Scientist: The target is a DNA-binding transcriptional regulator of the ArsR family, from Thermomonosporaceae: MPDQATGGPREAAQLGCGAAVEPPSEKLREFLKGLASEQRQQMLELFAGGVELTVGTVAERLGIGQSNASQQLALLRRGGLLTSRKDGKQVRYRVDTLAVERSLTELQNYLRTCCPPSDTGDG

The starting nanobody, numbered sequentially along the chain: QVQLQESGGGSVQPGGSLTLSCAASGYTRSIWEMGWFRQAPGKENEGVAAIYIITGKTTYADSVKGRFTISRDNAKDTVYLRMNSLKPEDTAIYYCASKAVTDMDGGSERYWGQGTQVTVSS

Co-folded model of the target and the binder:
């Protein structure tokens, strides 16, 4: 679970520099929601190596129903973990590498702002 | 390319137990399903049990439910079929099989072992 220090500005005197903490973007929130399921984490394993898969193939390889697979893939797409394209009447999914990288960077920056290091930051 | 090696077959009296093993080698990271088929004399191949590698979900033929258990060694690319309460009708050549990814477009192929004989007789 994320740190409780996710929102609002802190008192300037308590923090020294007085930085305001921005709330997580909607994209970051959806990214975290997409990952917050063991089933969806297992589903992501199918996409290792950059493969592109249909709903039917995902369902087959996990041994789950097509309706369940479709719902879970849509949640991963909403979270920016997967992207999709139409191929005739089928939808094909793959990892959205750039969106994932942006979300990971935003998450790291957000958490570091909530718990900044105690050094002077000469870096 | 995946190679499969079975072991553990043999003869047993009705009511007995055997455990079969299947070790996978080669490009085993591409495997997404492993399982067992059998062929009795004069009969077609029938699926016996399978395990989905990522989820651990198992499936069984109706004729073996409650008697056979498929499992996988998480540290090795090996699956097991524990067969309890064996009956003469379980007599067959048992084949290990796997399904593995073959391309970036979601292609997959099935690979077969050599087979191991299980005989259940008085």

Colleague: Every structure and effect on binding here is computed, a judgment drawn from a predicted interface rather than a measurement.

Scientist: What does Y52D do in the nanobody's CDR2?

Colleague: It underperforms badly in silico. The tyrosine rests against the target's R61, L62 and G63, whereas the aspartate variant has no reliable placement. Losing that surface and bringing negative charge near the target's E60 may both hurt.

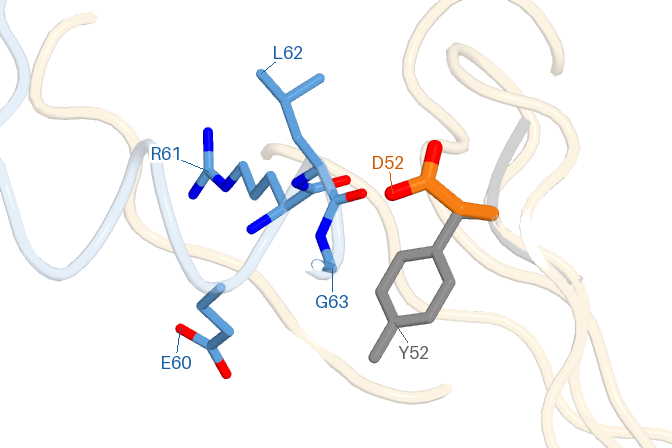
Y52D laid onto the parent's pose near target E60, R61, L62 and G63, with the old side chain gray, the new one orange and target residues blue. Only one of the repeated predictions is pictured each time, with dashes for its possible hydrogen bonds; the discussion ignores those that don't recur across predictions.

Scientist: And W32D, in CDR1?

Colleague: Predicted binding is far weaker. The tryptophan lies against E60 and R61 in a target helix, and with aspartate no convincing complex emerges. A short acid probably cannot replace a broad ring covering those long side chains.

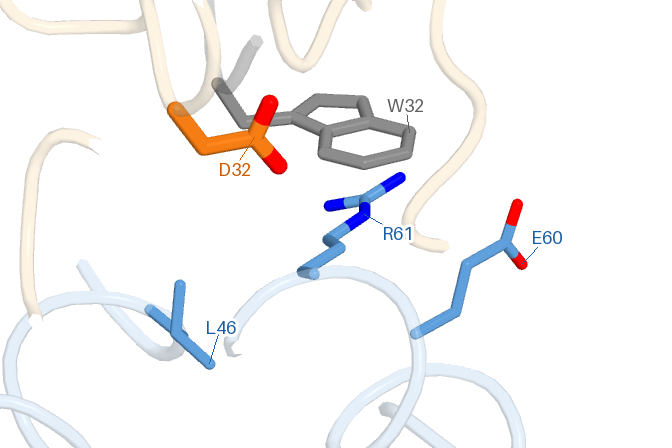
W32D near target L46, E60 and R61.

Scientist: What about G106F, in CDR3?

Colleague: This variant is predicted to bind much more weakly. The glycine's backbone hydrogen-bonds to the target's R61, but phenylalanine leaves the binding mode uncertain. A bulky, nonpolar ring may fit poorly in this largely polar spot.

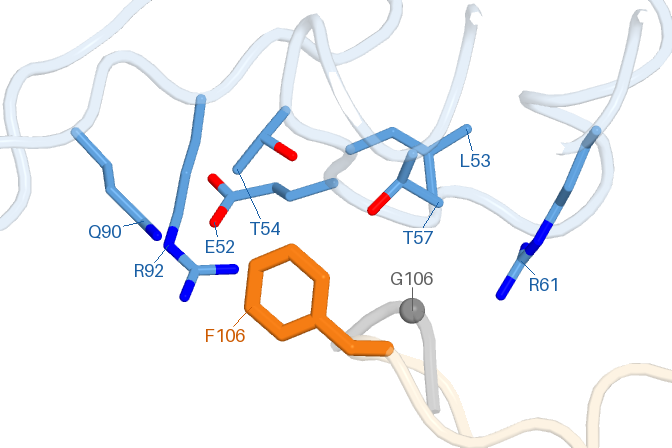
G106F among target E52, T54, T57, R61 and R92.

Scientist: How does S30G, in CDR1, compare?

Colleague: It performs about the same in silico, so the parent sequence stays. Neither residue touches the target consistently. Elsewhere, the binder's I54 gains a backbone hydrogen bond to target Q42, while its D105 and G107 lose theirs to target R92 and R61, with no evident net effect.

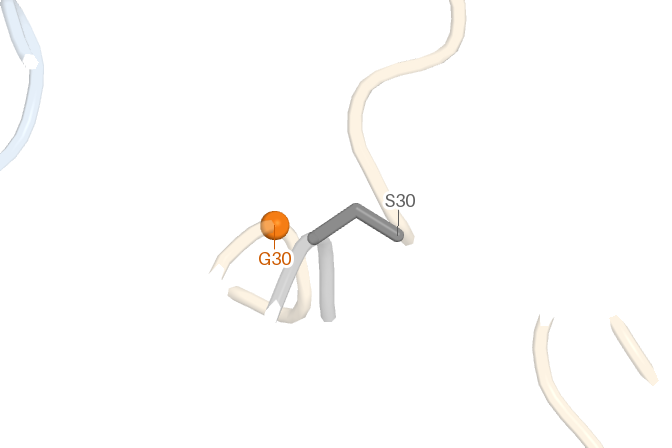
S30G, with no target residue close enough to draw.

Scientist: What happens with G106D?

Colleague: It outperforms the parent sequence in silico and is carried forward. Aspartate keeps the backbone bond to the target's R61, and adds a salt bridge with R92 and hydrogen bonds to T57 and the T54 backbone. A small acid seems well matched to these partners. There are losses too: the binder's K99 gives up its salt bridge with target E60, and M104 its backbone pairing with target E52.

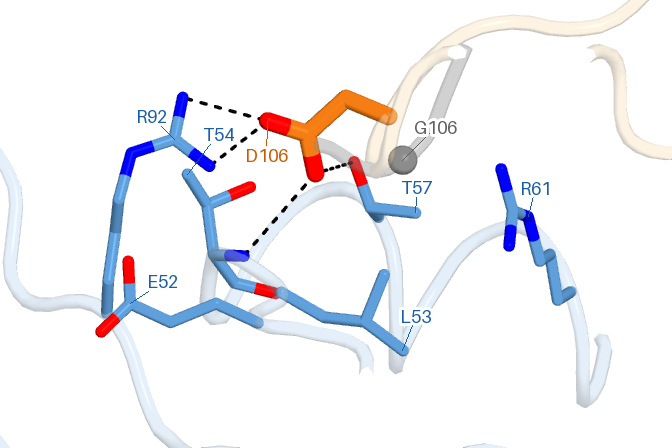
G106D among target E52, T54, T57, R61 and R92.

Scientist: On that parent, what does Y52H do?

Colleague: Predicted binding falls sharply. Tyrosine here lies against the target's L62 and G63, and the histidine variant finds no dependable position. A ring alone is evidently not enough; histidine may lack the reach.

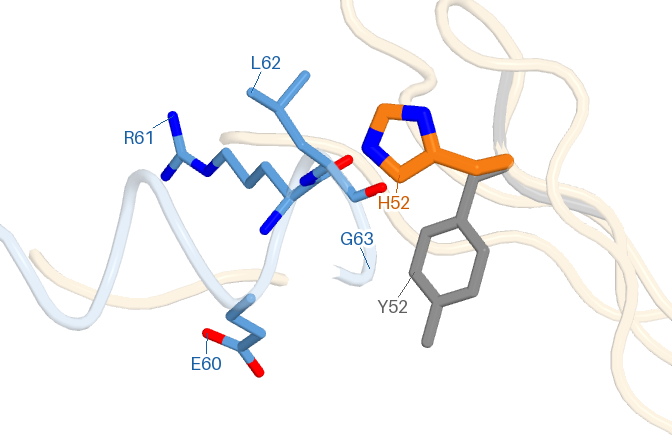
Y52H laid onto the parent's pose near target E60, R61, L62 and G63.

Scientist: And K57R, also in CDR2?

Colleague: Predicted binding is essentially unchanged, and the swap is not kept. Lysine hydrogen-bonds to the backbone of the target's G63, while arginine leans on neighboring I64 instead. Either long, basic side chain seems acceptable beside this loop.

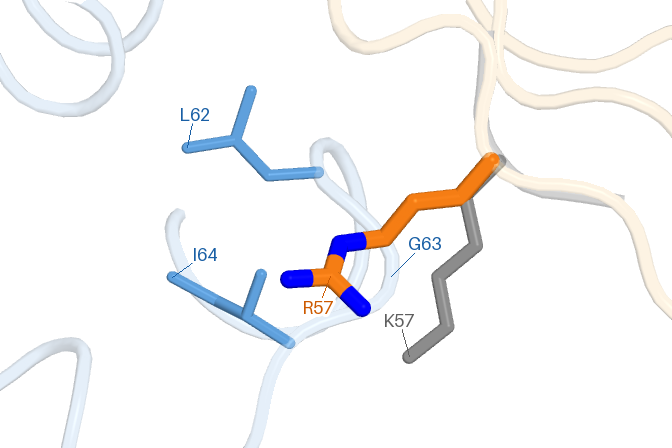
K57R near target L62, G63 and I64.

Scientist: How do Y52H/D106H fare together?

Colleague: The pair underperforms heavily in silico. It removes the tyrosine lying on target L62 and G63 and the aspartate bridging to target R92, and no trustworthy arrangement results. Y52H already does comparable damage alone, so this says little about histidine at 106.

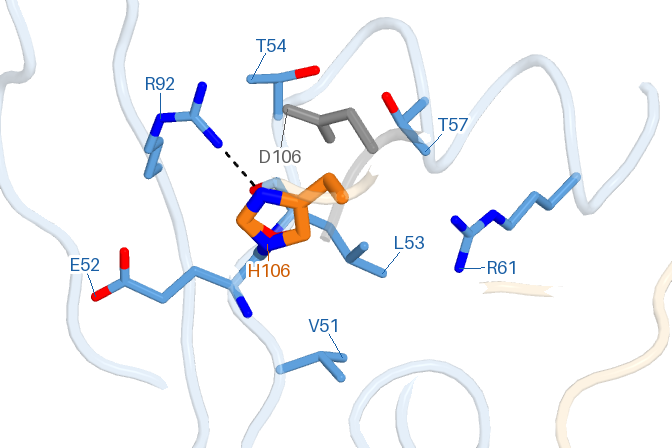
D106H among target E52, T54, T57, R61 and R92.

Scientist: What about Y52T/S108V, spanning CDR2 and CDR3?

Colleague: Much weaker binding is predicted. The binder's Y52 covers target L62 and G63, its S108 only grazes R61, and the variant has no settled fit. Threonine's short reach is a plausible cause, but the valine may contribute.

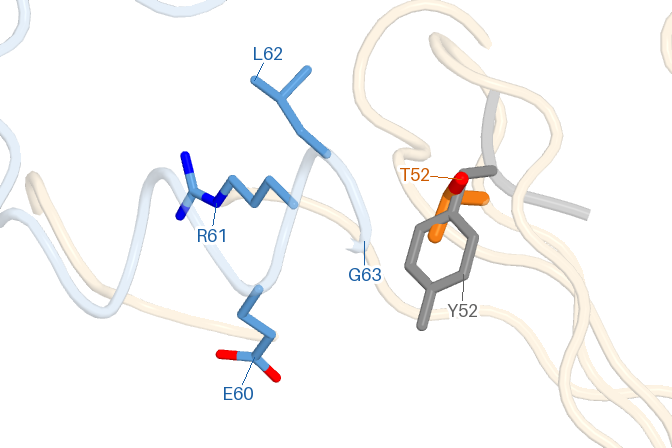
Y52T near target E60, R61, L62 and G63.

Scientist: And G107L, in CDR3?

Colleague: It underperforms in silico. Glycine's backbone hydrogen-bonds to the target's R61, whereas leucine merely brushes it. The binder's neighboring D106 also loses its bonds involving target T54 and R61, suggesting that a side chain here disturbs the loop.

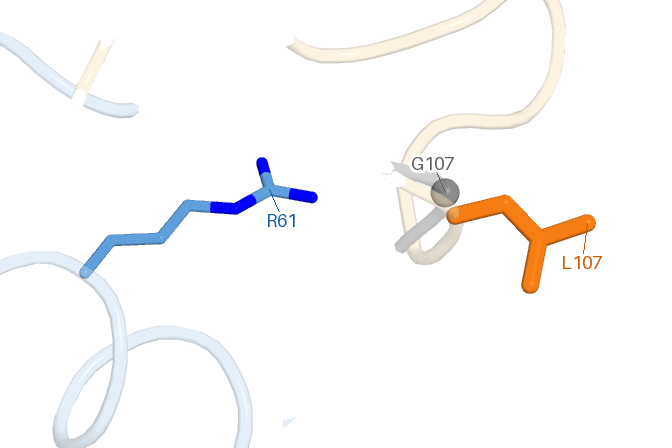
G107L beside target R61.

Scientist: What comes of I54L/S108G?

Colleague: That variant is predicted to bind far more weakly. The binder's I54, in CDR2, nestles against target Q42, E45, L46 and L62. Leucine keeps the last three and meets Q42 through a backbone hydrogen bond. Glycine at 108 gives up a faint touch on target R61, and D106 loses its bond to the target's T54 backbone. These modest changes hardly explain so large a drop, and neither swap can be singled out.

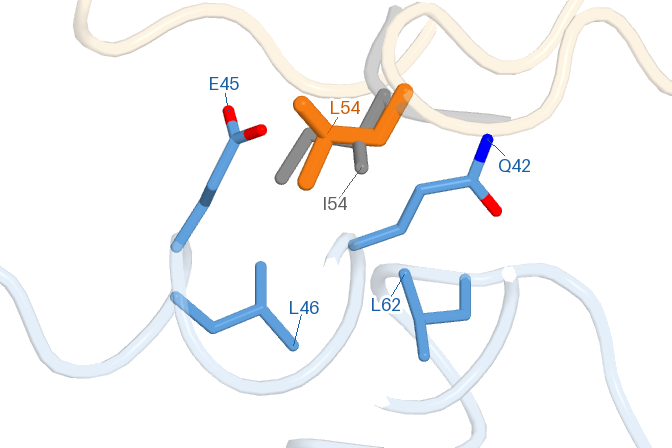
I54L against target Q42, E45, L46 and L62.

Scientist: How about G107K?

Colleague: It is predicted to bind more weakly. Lysine trades glycine's backbone bond to target R61 for a glancing contact, and the binder's D106 loses its hydrogen bonds to target T54 and T57, although K99 regains its bridge to E60. Since leucine also underperforms, this loop position probably needs glycine's small size or flexibility.

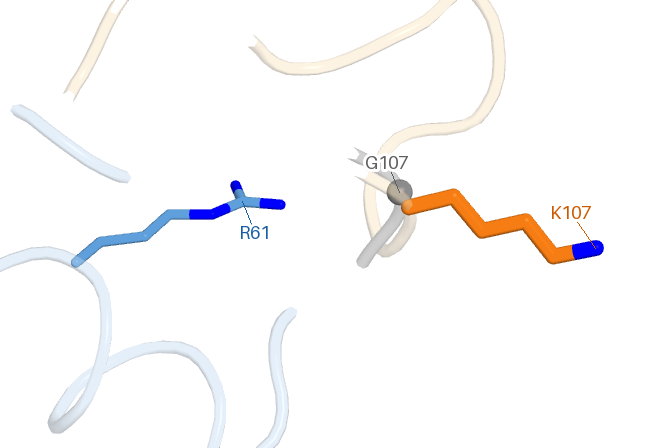
G107K beside target R61.

Scientist: And Y52K/K99R, in CDR2 and CDR3?

Colleague: Together they are predicted to bind more tightly, giving the next parent sequence. Lysine at 52 keeps tyrosine's contacts with target L62 and G63 and adds a hydrogen bond to the E60 backbone. Arginine at 99 forms a salt bridge with E60, which the old lysine scarcely reaches. Meanwhile, the binder's K57 trades its bond to target G63 for contact with I64, and D105 loses a backbone bond to R61. So position 52 can do without a ring, perhaps given enough length, though the credit cannot be divided between the swaps.

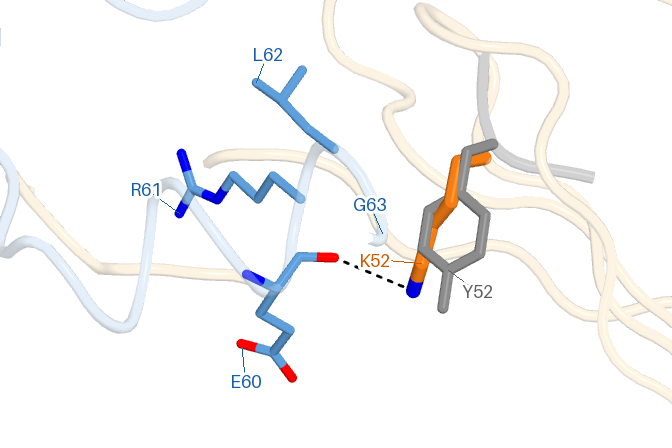
Y52K near target E60, R61, L62 and G63.

Scientist: What does I54Y do from there?

Colleague: In silico, it underperforms by a wide margin. Tyrosine touches the same target residues, Q42, E45, L46 and L62, but lacks the backbone bond to Q42. The binder's K57 and D106 also stop resting against target I64 and T57. The larger ring may fit poorly between the helices and shift the nanobody.

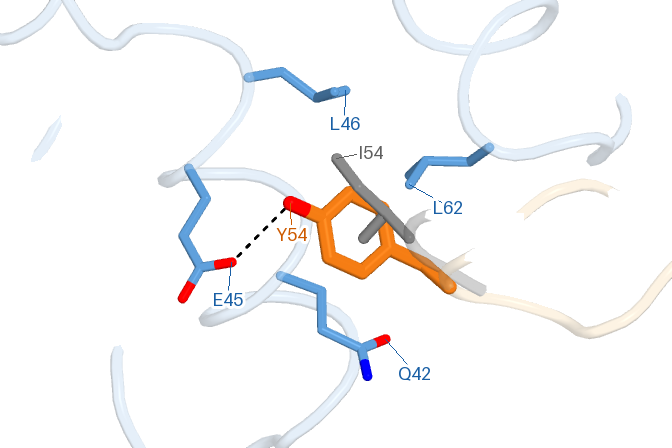
I54Y against target Q42, E45, L46 and L62.

Scientist: What if D106G restores the glycine?

Colleague: The variant comes out roughly level in silico, and aspartate stays. Glycine keeps the backbone bond to target R61 but loses the links to T54, T57 and R92. In exchange, the binder's M104 settles against target G49 and G50 and pairs its backbone with E52 again. That may compensate, making aspartate's advantage dependent on the surrounding sequence.

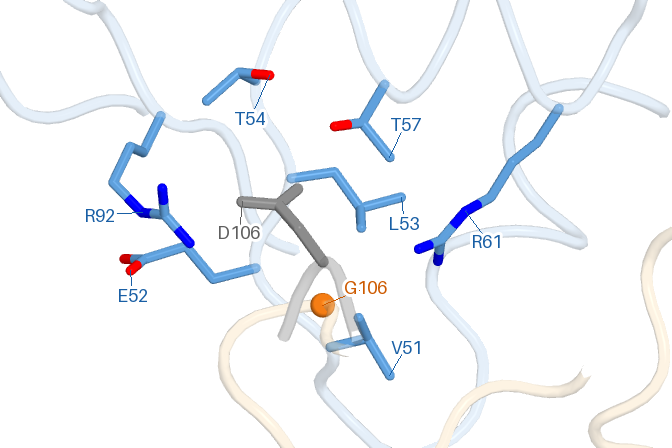
D106G among target E52, T54, T57, R61 and R92.

Scientist: And D105Y, in CDR3?

Colleague: Tighter binding is predicted, and the swap is kept. Aspartate hydrogen-bonds to the backbone of the target's E52 but puts two negative charges close together. Tyrosine lies against E52 without that repulsion, which plausibly explains the gain. The binder's M104 also recovers its backbone pairing with E52 and its contacts with target G50 and V51.

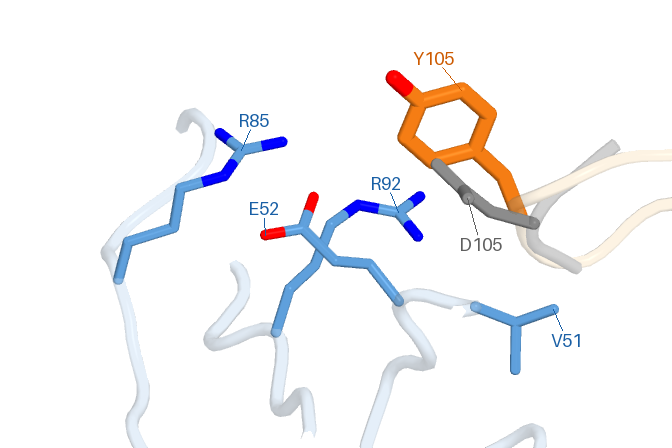
D105Y near target V51, E52, R85 and R92.

Scientist: Which design comes out best overall?

Colleague: The one carrying Y52K/K99R/D105Y/G106D, which has a confidently modelled interface and is predicted to bind far more tightly than the start: QVQLQESGGGSVQPGGSLTLSCAASGYTRSIWEMGWFRQAPGKENEGVAAIKIITGKTTYADSVKGRFTISRDNAKDTVYLRMNSLKPEDTAIYYCASRAVTDMYDGSERYWGQGTQVTVSS

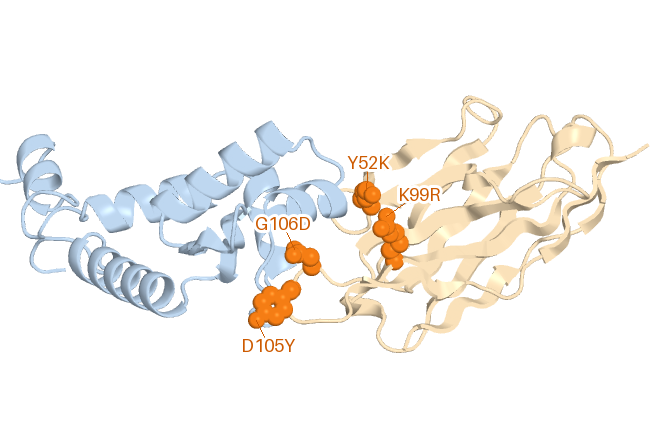
The final complex, with the target pale blue, the binder pale orange and side chains that differ from the start as orange spheres.

Scientist: So what does this target want from a binder?

Colleague: The predictions favor a binder that grips the target's E60 to G63 stretch and the loop around E52. On the nanobody, that means a broad tryptophan at 32 over target E60 and R61, and a compact, branched isoleucine at 54 against L46 and L62. Position 52 suits a long side chain, tyrosine or lysine, with lysine favored in combination with R99, both reaching target E60. Position 57 accepts lysine or arginine.

In CDR3, the predictions favor M104 paired with the target's E52 backbone, an uncharged tyrosine at 105, aspartate or glycine at 106, and glycine at 107 for the backbone bond to target R61. They argue against acids at binder positions 32, 52 and 105, shorter side chains at 52, tyrosine at 54, phenylalanine at 106 and large side chains at 107.